# Side-chain swaps in a minibinder against DpdK

The target was DpdK, a phospholipase D-like domain-containing protein from Pseudomonadota.

Target sequence: MTWRCTEVPTLDVWSNAASSQLRDLVSSALACVLMRTDWPSDQARAVYVCSPWISDFPVFDNRYGQFDALVTQSRGSSRLRLGDVLIALASVTTVRIVSKQTEATRQFLAGRDFAGSNVHVRIAGDELHEKGLLTPDFYLEGSMNLTYSGVHLNQEKVSYHAGSDRSVIERIAAAYAELDRRWRQLTP

Starting binder sequence: MKLSKARKELFYYYIDKYEEMLDEGDLNTVLFALGHLVLNAYNPNSKAAKEYVSFMKNYDPDKKLSKKERKEVKKAAKKILKTLRKEVENA

Here is the predicted structure of the unmutated complex.
Amino acid sequence: MTWRCTEVPTLDVWSNAASSQLRDLVSSALACVLMRTDWPSDQARAVYVCSPWISDFPVFDNRYGQFDALVTQSRGSSRLRLGDVLIALASVTTVRIVSKQTEATRQFLAGRDFAGSNVHVRIAGDELHEKGLLTPDFYLEGSMNLTYSGVHLNQEKVSYHAGSDRSVIERIAAAYAELDRRWRQLTP
Amino acid sequence: MKLSKARKELFYYYIDKYEEMLDEGDLNTVLFALGHLVLNAYNPNSKAAKEYVSFMKNYDPDKKLSKKERKEVKKAAKKILKTLRKEVENA
């Protein structure tokens, strides 16, 4: 099953500490992936979370419990964090985390129990240049680490590739070919 | 397509949120988030999605918009949100 082709331009986002633009984009993209009802049946396309630095930063305000039905493992929490979202996604697709042994990532992994879930972690050795969030629907790539600072504070340039335009479909396919190859080269 | 009550409530939440964000002035972020909402989260064959694609076909995110042009973009985005709300209600 291939994705539908629809013409939508690519968005380049420039962010800094004075702007909530990148935070809002990341949060909205994750929400839309959670809300998706028709996941590709081939399951060949995991969700990739790829960054040398990953932290469990806040993603959603859940004070009204509006996410409780979709993020059942964290029912009742007033705030949902990246790990909550990844665990929820793992119930409908494979989630693959590629990172390095950085302090932020160690703390993130120590604070989350992915055992028995469909969240899988592989640690890259000396070189990991890829930074992004890749799903069947979009590819968010650029200079941003997936940390509180990378999403909220730093000056970052991020390219957001979403929609059904043929060039976007091909960009996402190329990213999957590259990350799937990288994944196979890494050990659990 | 049938939507659960929980998903309908999330669609309403994001429709309201995007309407508020349009008033706050970051049009590109909202327009691309709206695209993901109508095309990927909801239904790419829907009336809301077709309205979105039709509008975005000629939209240039790198163009500096006049005050009048920004108002026209906001109006188009709010129309798409209104269409989506109606469709979600009936789904």

Binding was never measured; all structures and outcomes described here were computational predictions.

## 1. Candidate p.Tyr14Asn, p.Asp26Gly, p.Asn45Met

The predicted effect of p.Tyr14Asn, p.Asp26Gly and p.Asn45Met on binding, judged against the starting design, was a reduction. In binder helix 1, Tyr14 had rested against target Ala31, Met35 and Phe67. Asparagine left this nonpolar patch and hydrogen-bonded to the backbone of target Ser28. In the binder's loops, Gly26 lost the aspartate's hydrogen bond to target Gln21, while position 45 had no stable contact either way. The binder also shifted on the target. Either lost interaction could have contributed, and the starting design was retained.

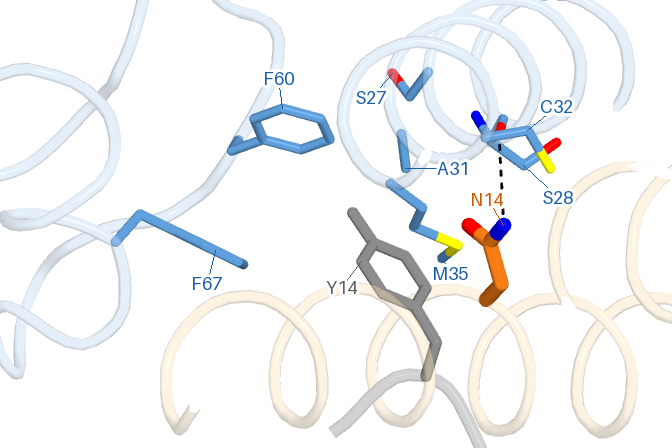
The p.Tyr14Asn swap, with the old side chain in gray, the new one in orange, and target residues including Ser28, Ala31, Met35 and Phe67 in blue. These views use one predicted model apiece and draw its polar contacts as dashes; the text goes by what most predictions agree on, which may be fewer bonds.

## 2. Candidate p.Arg7Leu, p.Leu10Trp, p.Tyr13Leu

The candidate with p.Arg7Leu, p.Leu10Trp and p.Tyr13Leu, assessed against the target, showed a large loss in predicted affinity and was dropped. All three swaps lay in helix 1. Leu7 touched target Met35 but could not reproduce arginine's hydrogen bond to its backbone. Trp10 exchanged target Gln66 for Leu34, and Leu13 added target Phe67 to its contact with Gln66. Binder Tyr18 also lost its hydrogen bond to target Ser28. The added nonpolar contact apparently did not compensate for the lost side-chain bonds.

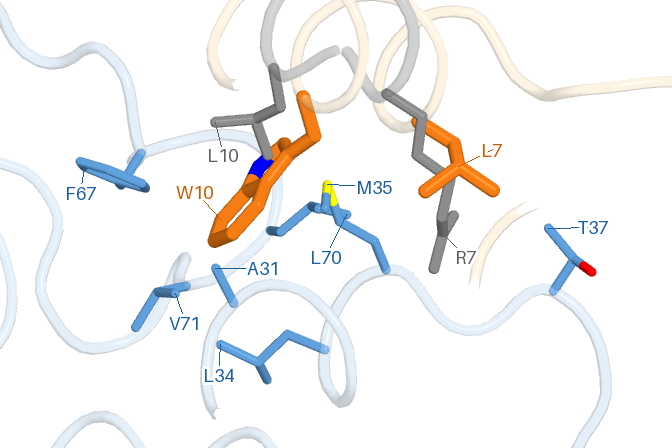
The p.Leu10Trp and p.Arg7Leu swaps beside target Leu34, Met35, Thr37, Phe67 and Leu70.

## 3. Candidate p.Asp60Asn, p.Asp62Lys

Set against the starting design, the candidate with p.Asp60Asn and p.Asp62Lys had superior predicted binding, and it became the best design so far. Neither loop position touched the target consistently before or after, and binder Met56 lost contact with target Pro9, so the contacts did not explain the gain. Making the loop less negative may have helped electrostatically.

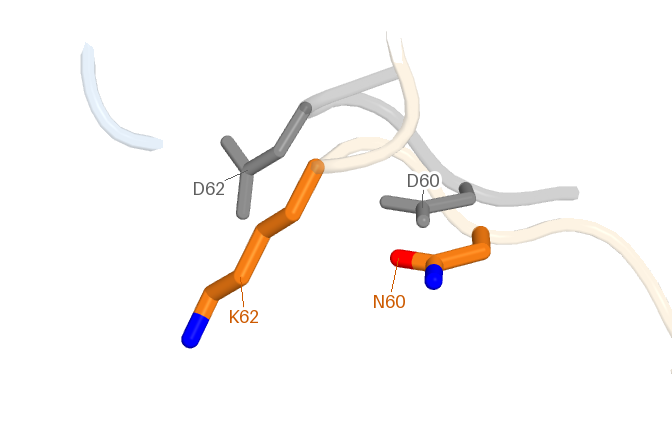
The p.Asp62Lys and p.Asp60Asn swaps, with no target residue near enough to be drawn.

## 4. Candidate p.Leu10Val, p.Phe32Tyr

Introducing p.Leu10Val and p.Phe32Tyr produced essentially no shift in predicted binding, and the pair was not adopted. The shorter Val10 still met target Met35, Phe67 and Leu70 but no longer reached Gln66. In helix 2, Tyr32 stayed against target Val8, Leu11 and Tyr160, exchanged Thr10 for Pro9, and added a hydrogen bond to the Pro9 backbone. A loss at one position may have offset a gain at the other, or both swaps may have mattered little.

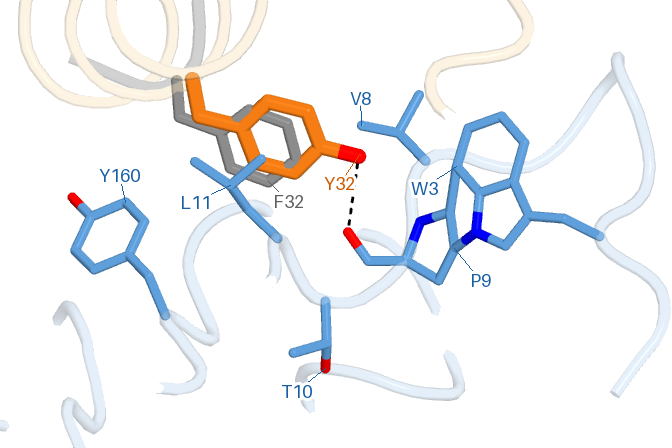
The p.Phe32Tyr swap among target Val8, Pro9, Thr10, Leu11 and Tyr160.

## 5. Candidate p.Phe32Tyr, p.Asn40Gly, p.Tyr52Val

The swaps evaluated were p.Phe32Tyr, p.Asn40Gly and p.Tyr52Val, and the resulting binder was predicted to be tighter than the best design so far. Tyr32 again bonded to the backbone of target Pro9 while its ring lay against Val8, Leu11 and Tyr160. Gly40 gave up most of asparagine's contact with target Asp137, and position 52 in helix 3 remained peripheral. Binder Thr29 and Leu37 gained contacts with target Leu25 and Met35, respectively. Tyrosine plausibly suited a nonpolar surface edged by exposed backbone, although its contribution was not isolated. All three swaps were carried forward.

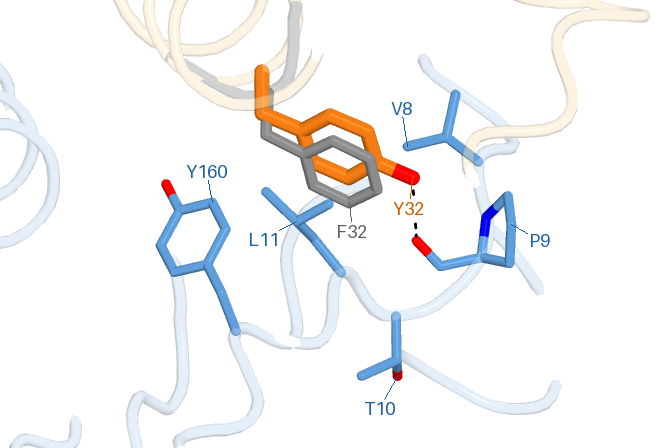
The p.Phe32Tyr swap with target Val8, Pro9, Leu11 and Tyr160.

## 6. Candidate p.Asn28Ala, p.Gly35Leu

For p.Asn28Ala with p.Gly35Leu, the computed verdict was roughly neutral for binding, and neither helix 2 swap was kept. Ala28 retained only a trace of asparagine's contact with target Leu11, while Leu35 merely grazed target Ala162 and Gly163. Binder Asp26 lost packing against target Gln21 and lay near the like-charged target Asp24. The extra bulk at position 35 appeared to add little interface.

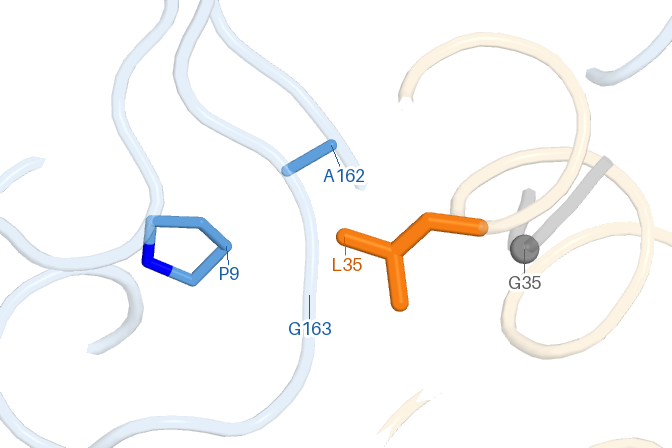
The p.Gly35Leu swap near target Pro9, Ala162 and Gly163.

## 7. Candidate p.Tyr18Leu, p.Asn28Val, p.Gly40Val

Judged against the best design so far, the effect of p.Tyr18Leu, p.Asn28Val and p.Gly40Val was a large reduction in predicted binding. Tyr18 in helix 1 had hydrogen-bonded to target Ser28, whereas leucine, lacking a hydroxyl, made no lasting contact. Val28 still met target Leu11. Val40 settled against target Asp137, while binder His36 lost its hydrogen bond to that residue. Replacing polar interactions with nonpolar surface was a likely cost, and the candidate was discarded.

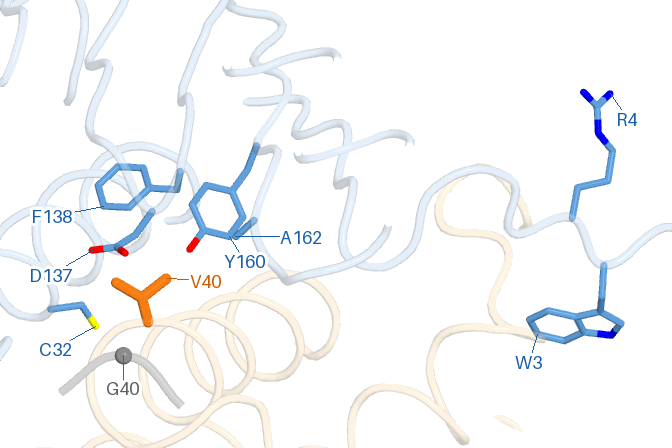
The p.Gly40Val swap beside target Cys32, Asp137, Phe138 and Tyr160.

## 8. Candidate p.Tyr14Gln, p.Thr29Ile, p.Ala41Ser

Modelled against the target, the candidate with p.Tyr14Gln, p.Thr29Ile and p.Ala41Ser lost affinity and was set aside. Gln14 kept target Ala31 but lost Met35 and Phe67. In helix 2, Ile29 gained target Val13 while forfeiting threonine's hydrogen bond to Gln21, and Ser41 bonded to the backbone of target Cys32. Binder Tyr32 lost its bond to target Pro9. As in candidate 1, a polar amide seemed a poor substitute for the ring at position 14, though other swaps accompanied it both times.

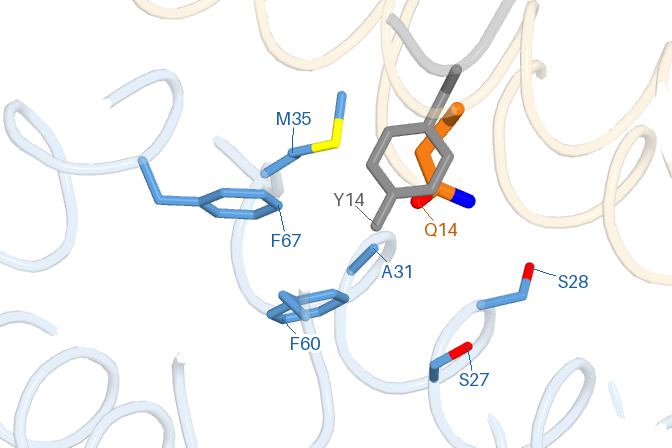
The p.Tyr14Gln swap facing target Ala31, Met35 and Phe67.

## 9. Candidate p.Leu10Thr, p.Tyr59Trp

Compared with the best design so far, the candidate with p.Leu10Thr and p.Tyr59Trp had far inferior predicted binding and was rejected. Thr10 remained against target Met35, Phe67 and Leu70 and hydrogen-bonded to the backbone of Gln66. Binder loop residue Tyr59 had only brushed target Pro9, and tryptophan found no stable contact. A small polar side chain probably filled the hydrophobic site around position 10 less well than leucine, despite the new bond.

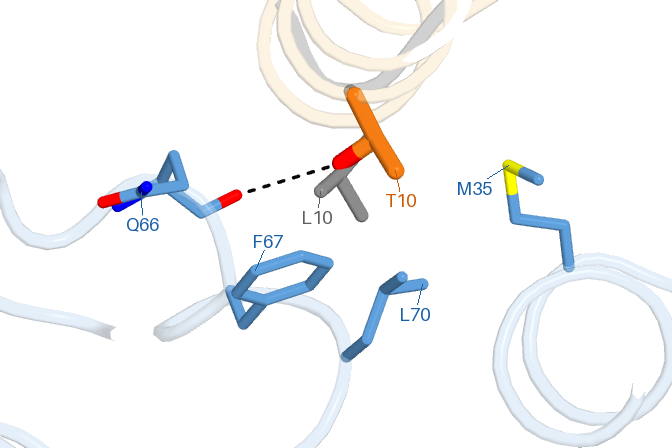
The p.Leu10Thr swap among target Met35, Gln66, Phe67 and Leu70.

## 10. Candidate p.Arg7Ile, p.Ala41Leu

Introducing p.Arg7Ile and p.Ala41Leu brought a steep decline in predicted binding, and neither was retained. Ile7 touched target Met35 and Thr37 but lacked arginine's hydrogen bonds to the backbone of Met35 and Arg36. Binder Ala41 had fitted against target Cys32, yet the larger leucine held no consistent contact, suggesting that it could not be accommodated there. Binder His36 also lost its hold on target Asp137.

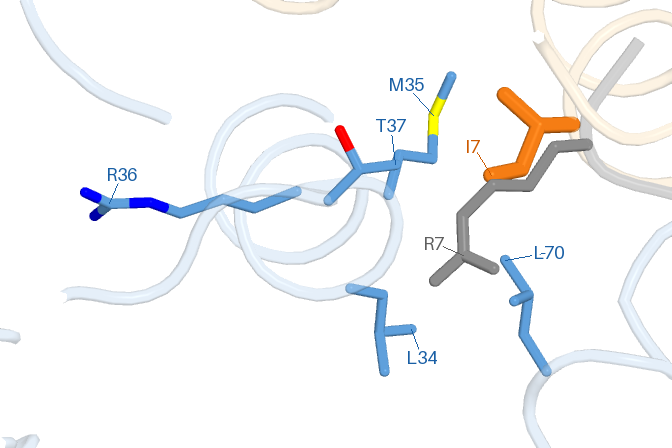
The p.Arg7Ile swap beside target Met35, Arg36 and Thr37.

## 11. Candidate p.Thr29Leu, p.His36Thr

Evaluation of p.Thr29Leu with p.His36Thr yielded a binder expected to be tighter than the best design so far. Leu29 gave up the hydrogen bond to target Gln21 but lay across Gln21, Asp24 and Leu25. Further along helix 2, Thr36 lost target Ala29 and Asp137 while preserving contact with Cys32 and Phe138 and the hydrogen bond to Tyr160. The backbone of binder Ala41 and Tyr42 formed new hydrogen bonds with target Thr37. Broader packing at position 29 and a smaller residue at 36 may together have seated the helix better. Both swaps were carried forward.

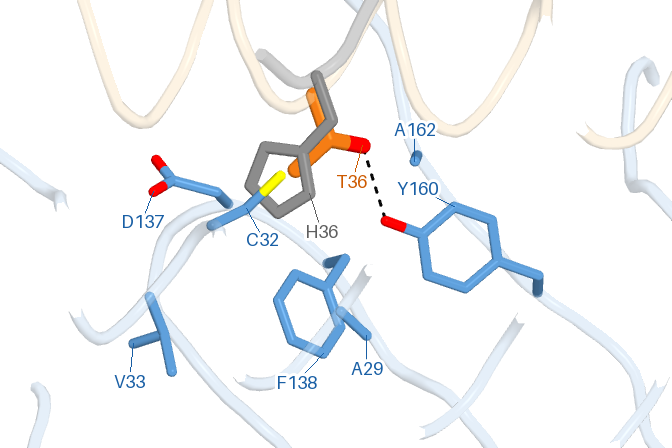
The p.His36Thr swap among target Cys32, Asp137, Phe138 and Tyr160.

## 12. Candidate p.Leu10Val, p.Val38Ala

The change comprised p.Leu10Val and p.Val38Ala, and the predicted verdict was strongly destabilizing for binding. Val10 again fell short of target Gln66, and binder Tyr14 and Leu37 both lost target Met35. Position 38 had no regular target contact with either residue, so alanine may instead have weakened the binder's internal packing. Because Val10 had been tolerated in candidate 4, the loss could not be assigned to it alone. The pair was dropped.

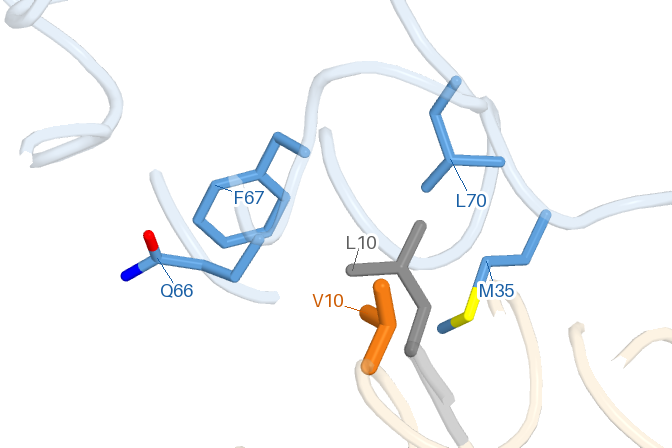
The p.Leu10Val swap with target Met35, Gln66, Phe67 and Leu70.

## 13. Candidate p.Leu10Tyr, p.Tyr13Ala

The predicted effect of p.Leu10Tyr and p.Tyr13Ala, relative to the best design so far, was a severe reduction in binding, and both were discarded. The candidate could not be placed reliably on the target, leaving its contacts unknown. Binder Leu10 had nestled among target Met35, Gln66, Phe67 and Leu70, whereas binder Tyr13 had only skimmed Gln66. Crowding by the larger ring at position 10 was therefore a plausible explanation.

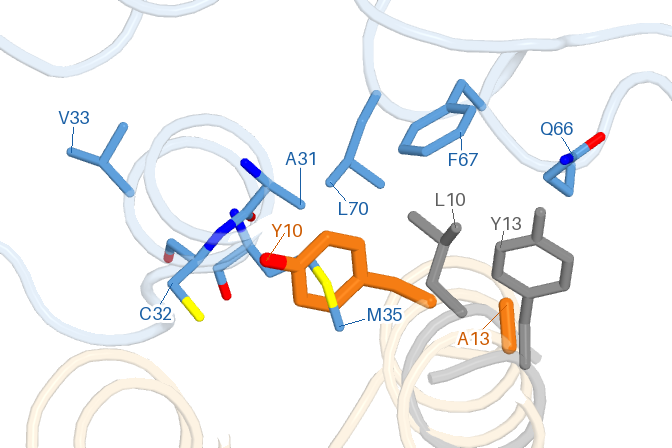
The p.Leu10Tyr and p.Tyr13Ala swaps, laid onto the earlier design's pose, near target Met35, Gln66, Phe67 and Leu70.

## 14. Candidate p.Leu10Val, p.Asn28Ala, p.Ala33Ile

The candidate with p.Leu10Val, p.Asn28Ala and p.Ala33Ile showed a loss in computed affinity for the target and was not kept. In helix 2, Ile33 reached target Leu25, Ser28 and Tyr160, where alanine had made little contact, and binder Lys17 formed a salt bridge with target Asp24. However, Val10 lost target Gln66, Ala28 scarcely reached target Leu11, and binder Tyr14 and Leu37 again parted from target Met35. These losses apparently outweighed the additions.

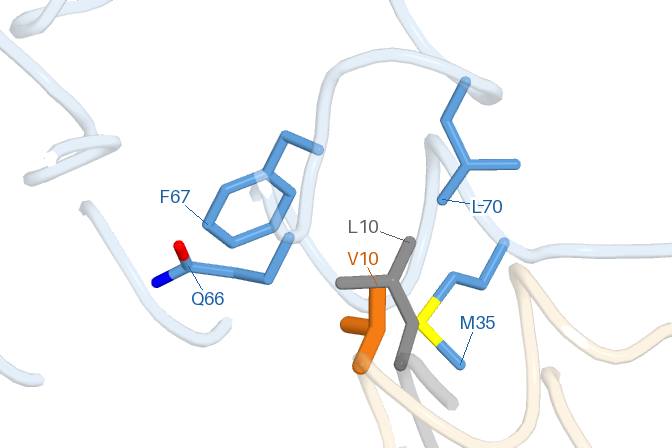
The p.Leu10Val swap facing target Met35, Gln66, Phe67 and Leu70.

## 15. Candidate p.Tyr32Ala, p.Leu37Glu

Set against the best design so far, the candidate with p.Tyr32Ala and p.Leu37Glu was far inferior in predicted binding and was rejected. No dependable model of the complex emerged. Alanine removed the side chain that had covered target Leu11 and Tyr160 and bonded to Pro9. Glutamate put a charge in helix 2 where leucine had met target Cys32 and Met35, and burying a charge on a nonpolar surface is generally costly. Either swap could have disrupted the interface.

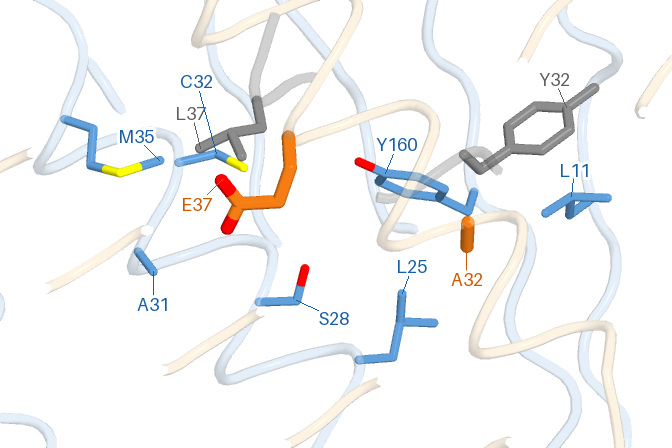
The p.Tyr32Ala and p.Leu37Glu swaps with target Leu11, Cys32, Met35 and Tyr160.

## 16. Candidate p.Leu29Ser, p.Tyr32Phe

Introducing p.Leu29Ser and p.Tyr32Phe gave a sharp decline in modelled binding, and neither was adopted. Ser29 hydrogen-bonded to target Gln21 but lost leucine's packing across Gln21, Asp24 and Leu25. Phe32 lay against target Pro9, Thr10, Leu11 and Tyr160 without the bond to the Pro9 backbone. Binder Lys62 also lost a hydrogen bond to the backbone of target Thr10. The result was consistent with candidates 5 and 11, though it did not separate the two positions.

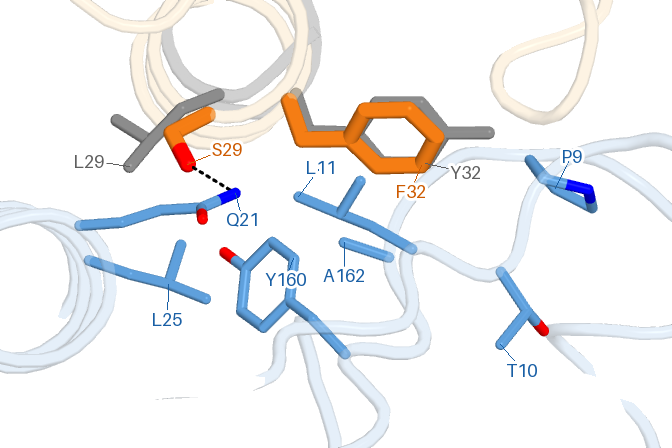
The p.Tyr32Phe and p.Leu29Ser swaps beside target Pro9, Leu11, Gln21, Leu25 and Tyr160.

## 17. Candidate p.Leu37Asn, p.Lys63Ala

For p.Leu37Asn with p.Lys63Ala, the computed verdict was strongly destabilizing for binding, and the pair was discarded. The binder's placement became uncertain, so new contacts could not be assigned. Its loop residue Lys63 had made no persistent target contact, whereas Leu37 had covered target Cys32 and Met35. Loss of that hydrophobic side chain was the likelier cause, in keeping with candidate 15.

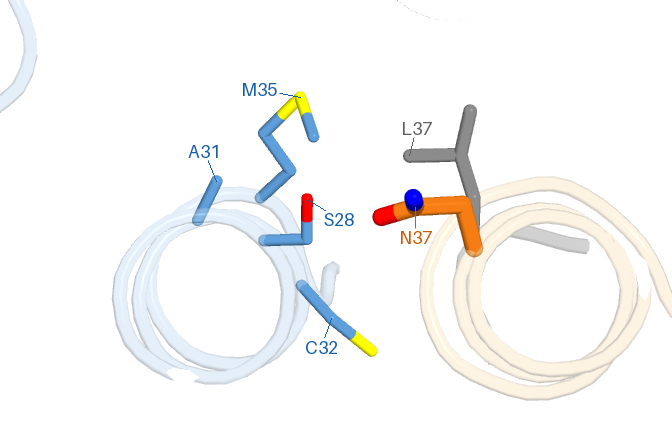
The p.Leu37Asn swap near target Ser28, Ala31, Cys32 and Met35.

## Overall best design

Candidate 11 was the best overall, with far better predicted binding than the starting design. It carried p.Thr29Leu, p.Phe32Tyr, p.His36Thr, p.Asn40Gly, p.Tyr52Val, p.Asp60Asn and p.Asp62Lys, and its interface was modelled with confidence.

Final binder sequence: MKLSKARKELFYYYIDKYEEMLDEGDLNLVLYALGTLVLGAYNPNSKAAKEVVSFMKNYNPKKKLSKKERKEVKKAAKKILKTLRKEVENA

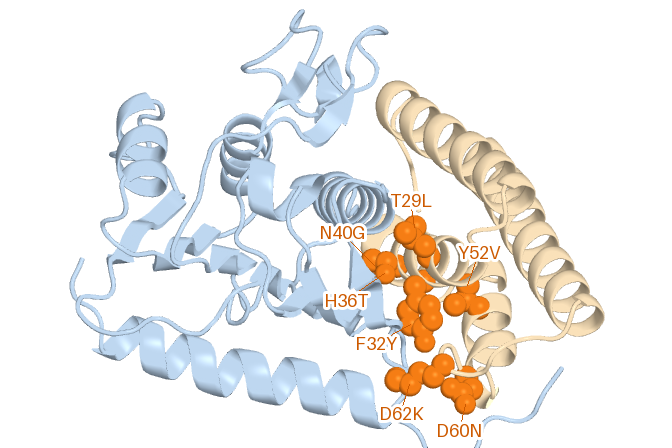
The whole final complex, with the target in pale blue, the binder in pale orange and side chains that differ from the start as orange spheres.

## What the predictions favored against DpdK

Because swaps were always combined, preferences at single positions remained inferences. The predictions favored hydrophobic coverage of target Met35 and its neighbors Ala31, Cys32, Phe67 and Leu70. The binder supplied this with leucines at positions 10 and 37, aromatic rings at 11 (never varied) and 14, and a small alanine at 41. Binder Leu29 extended the packing to target Leu25.

Around that core, the favored design paired packing with hydrogen bonds, often to the target's backbone. Binder Arg7 bonded to target Met35 and Arg36, binder Tyr32 to target Pro9, and the compact binder Thr36 to target Tyr160. A less acidic binder loop at positions 60 and 62 was also preferred.

The predictions disfavored candidates with polar or charged replacements at binder positions 10, 14 or 37, bulky residues at 10 or 41, serine at 29, or aliphatic replacements for Arg7 or Tyr18. Valine at position 10 never accompanied a gain, and a new hydrogen bond did not rescue candidates that gave up core hydrophobic packing.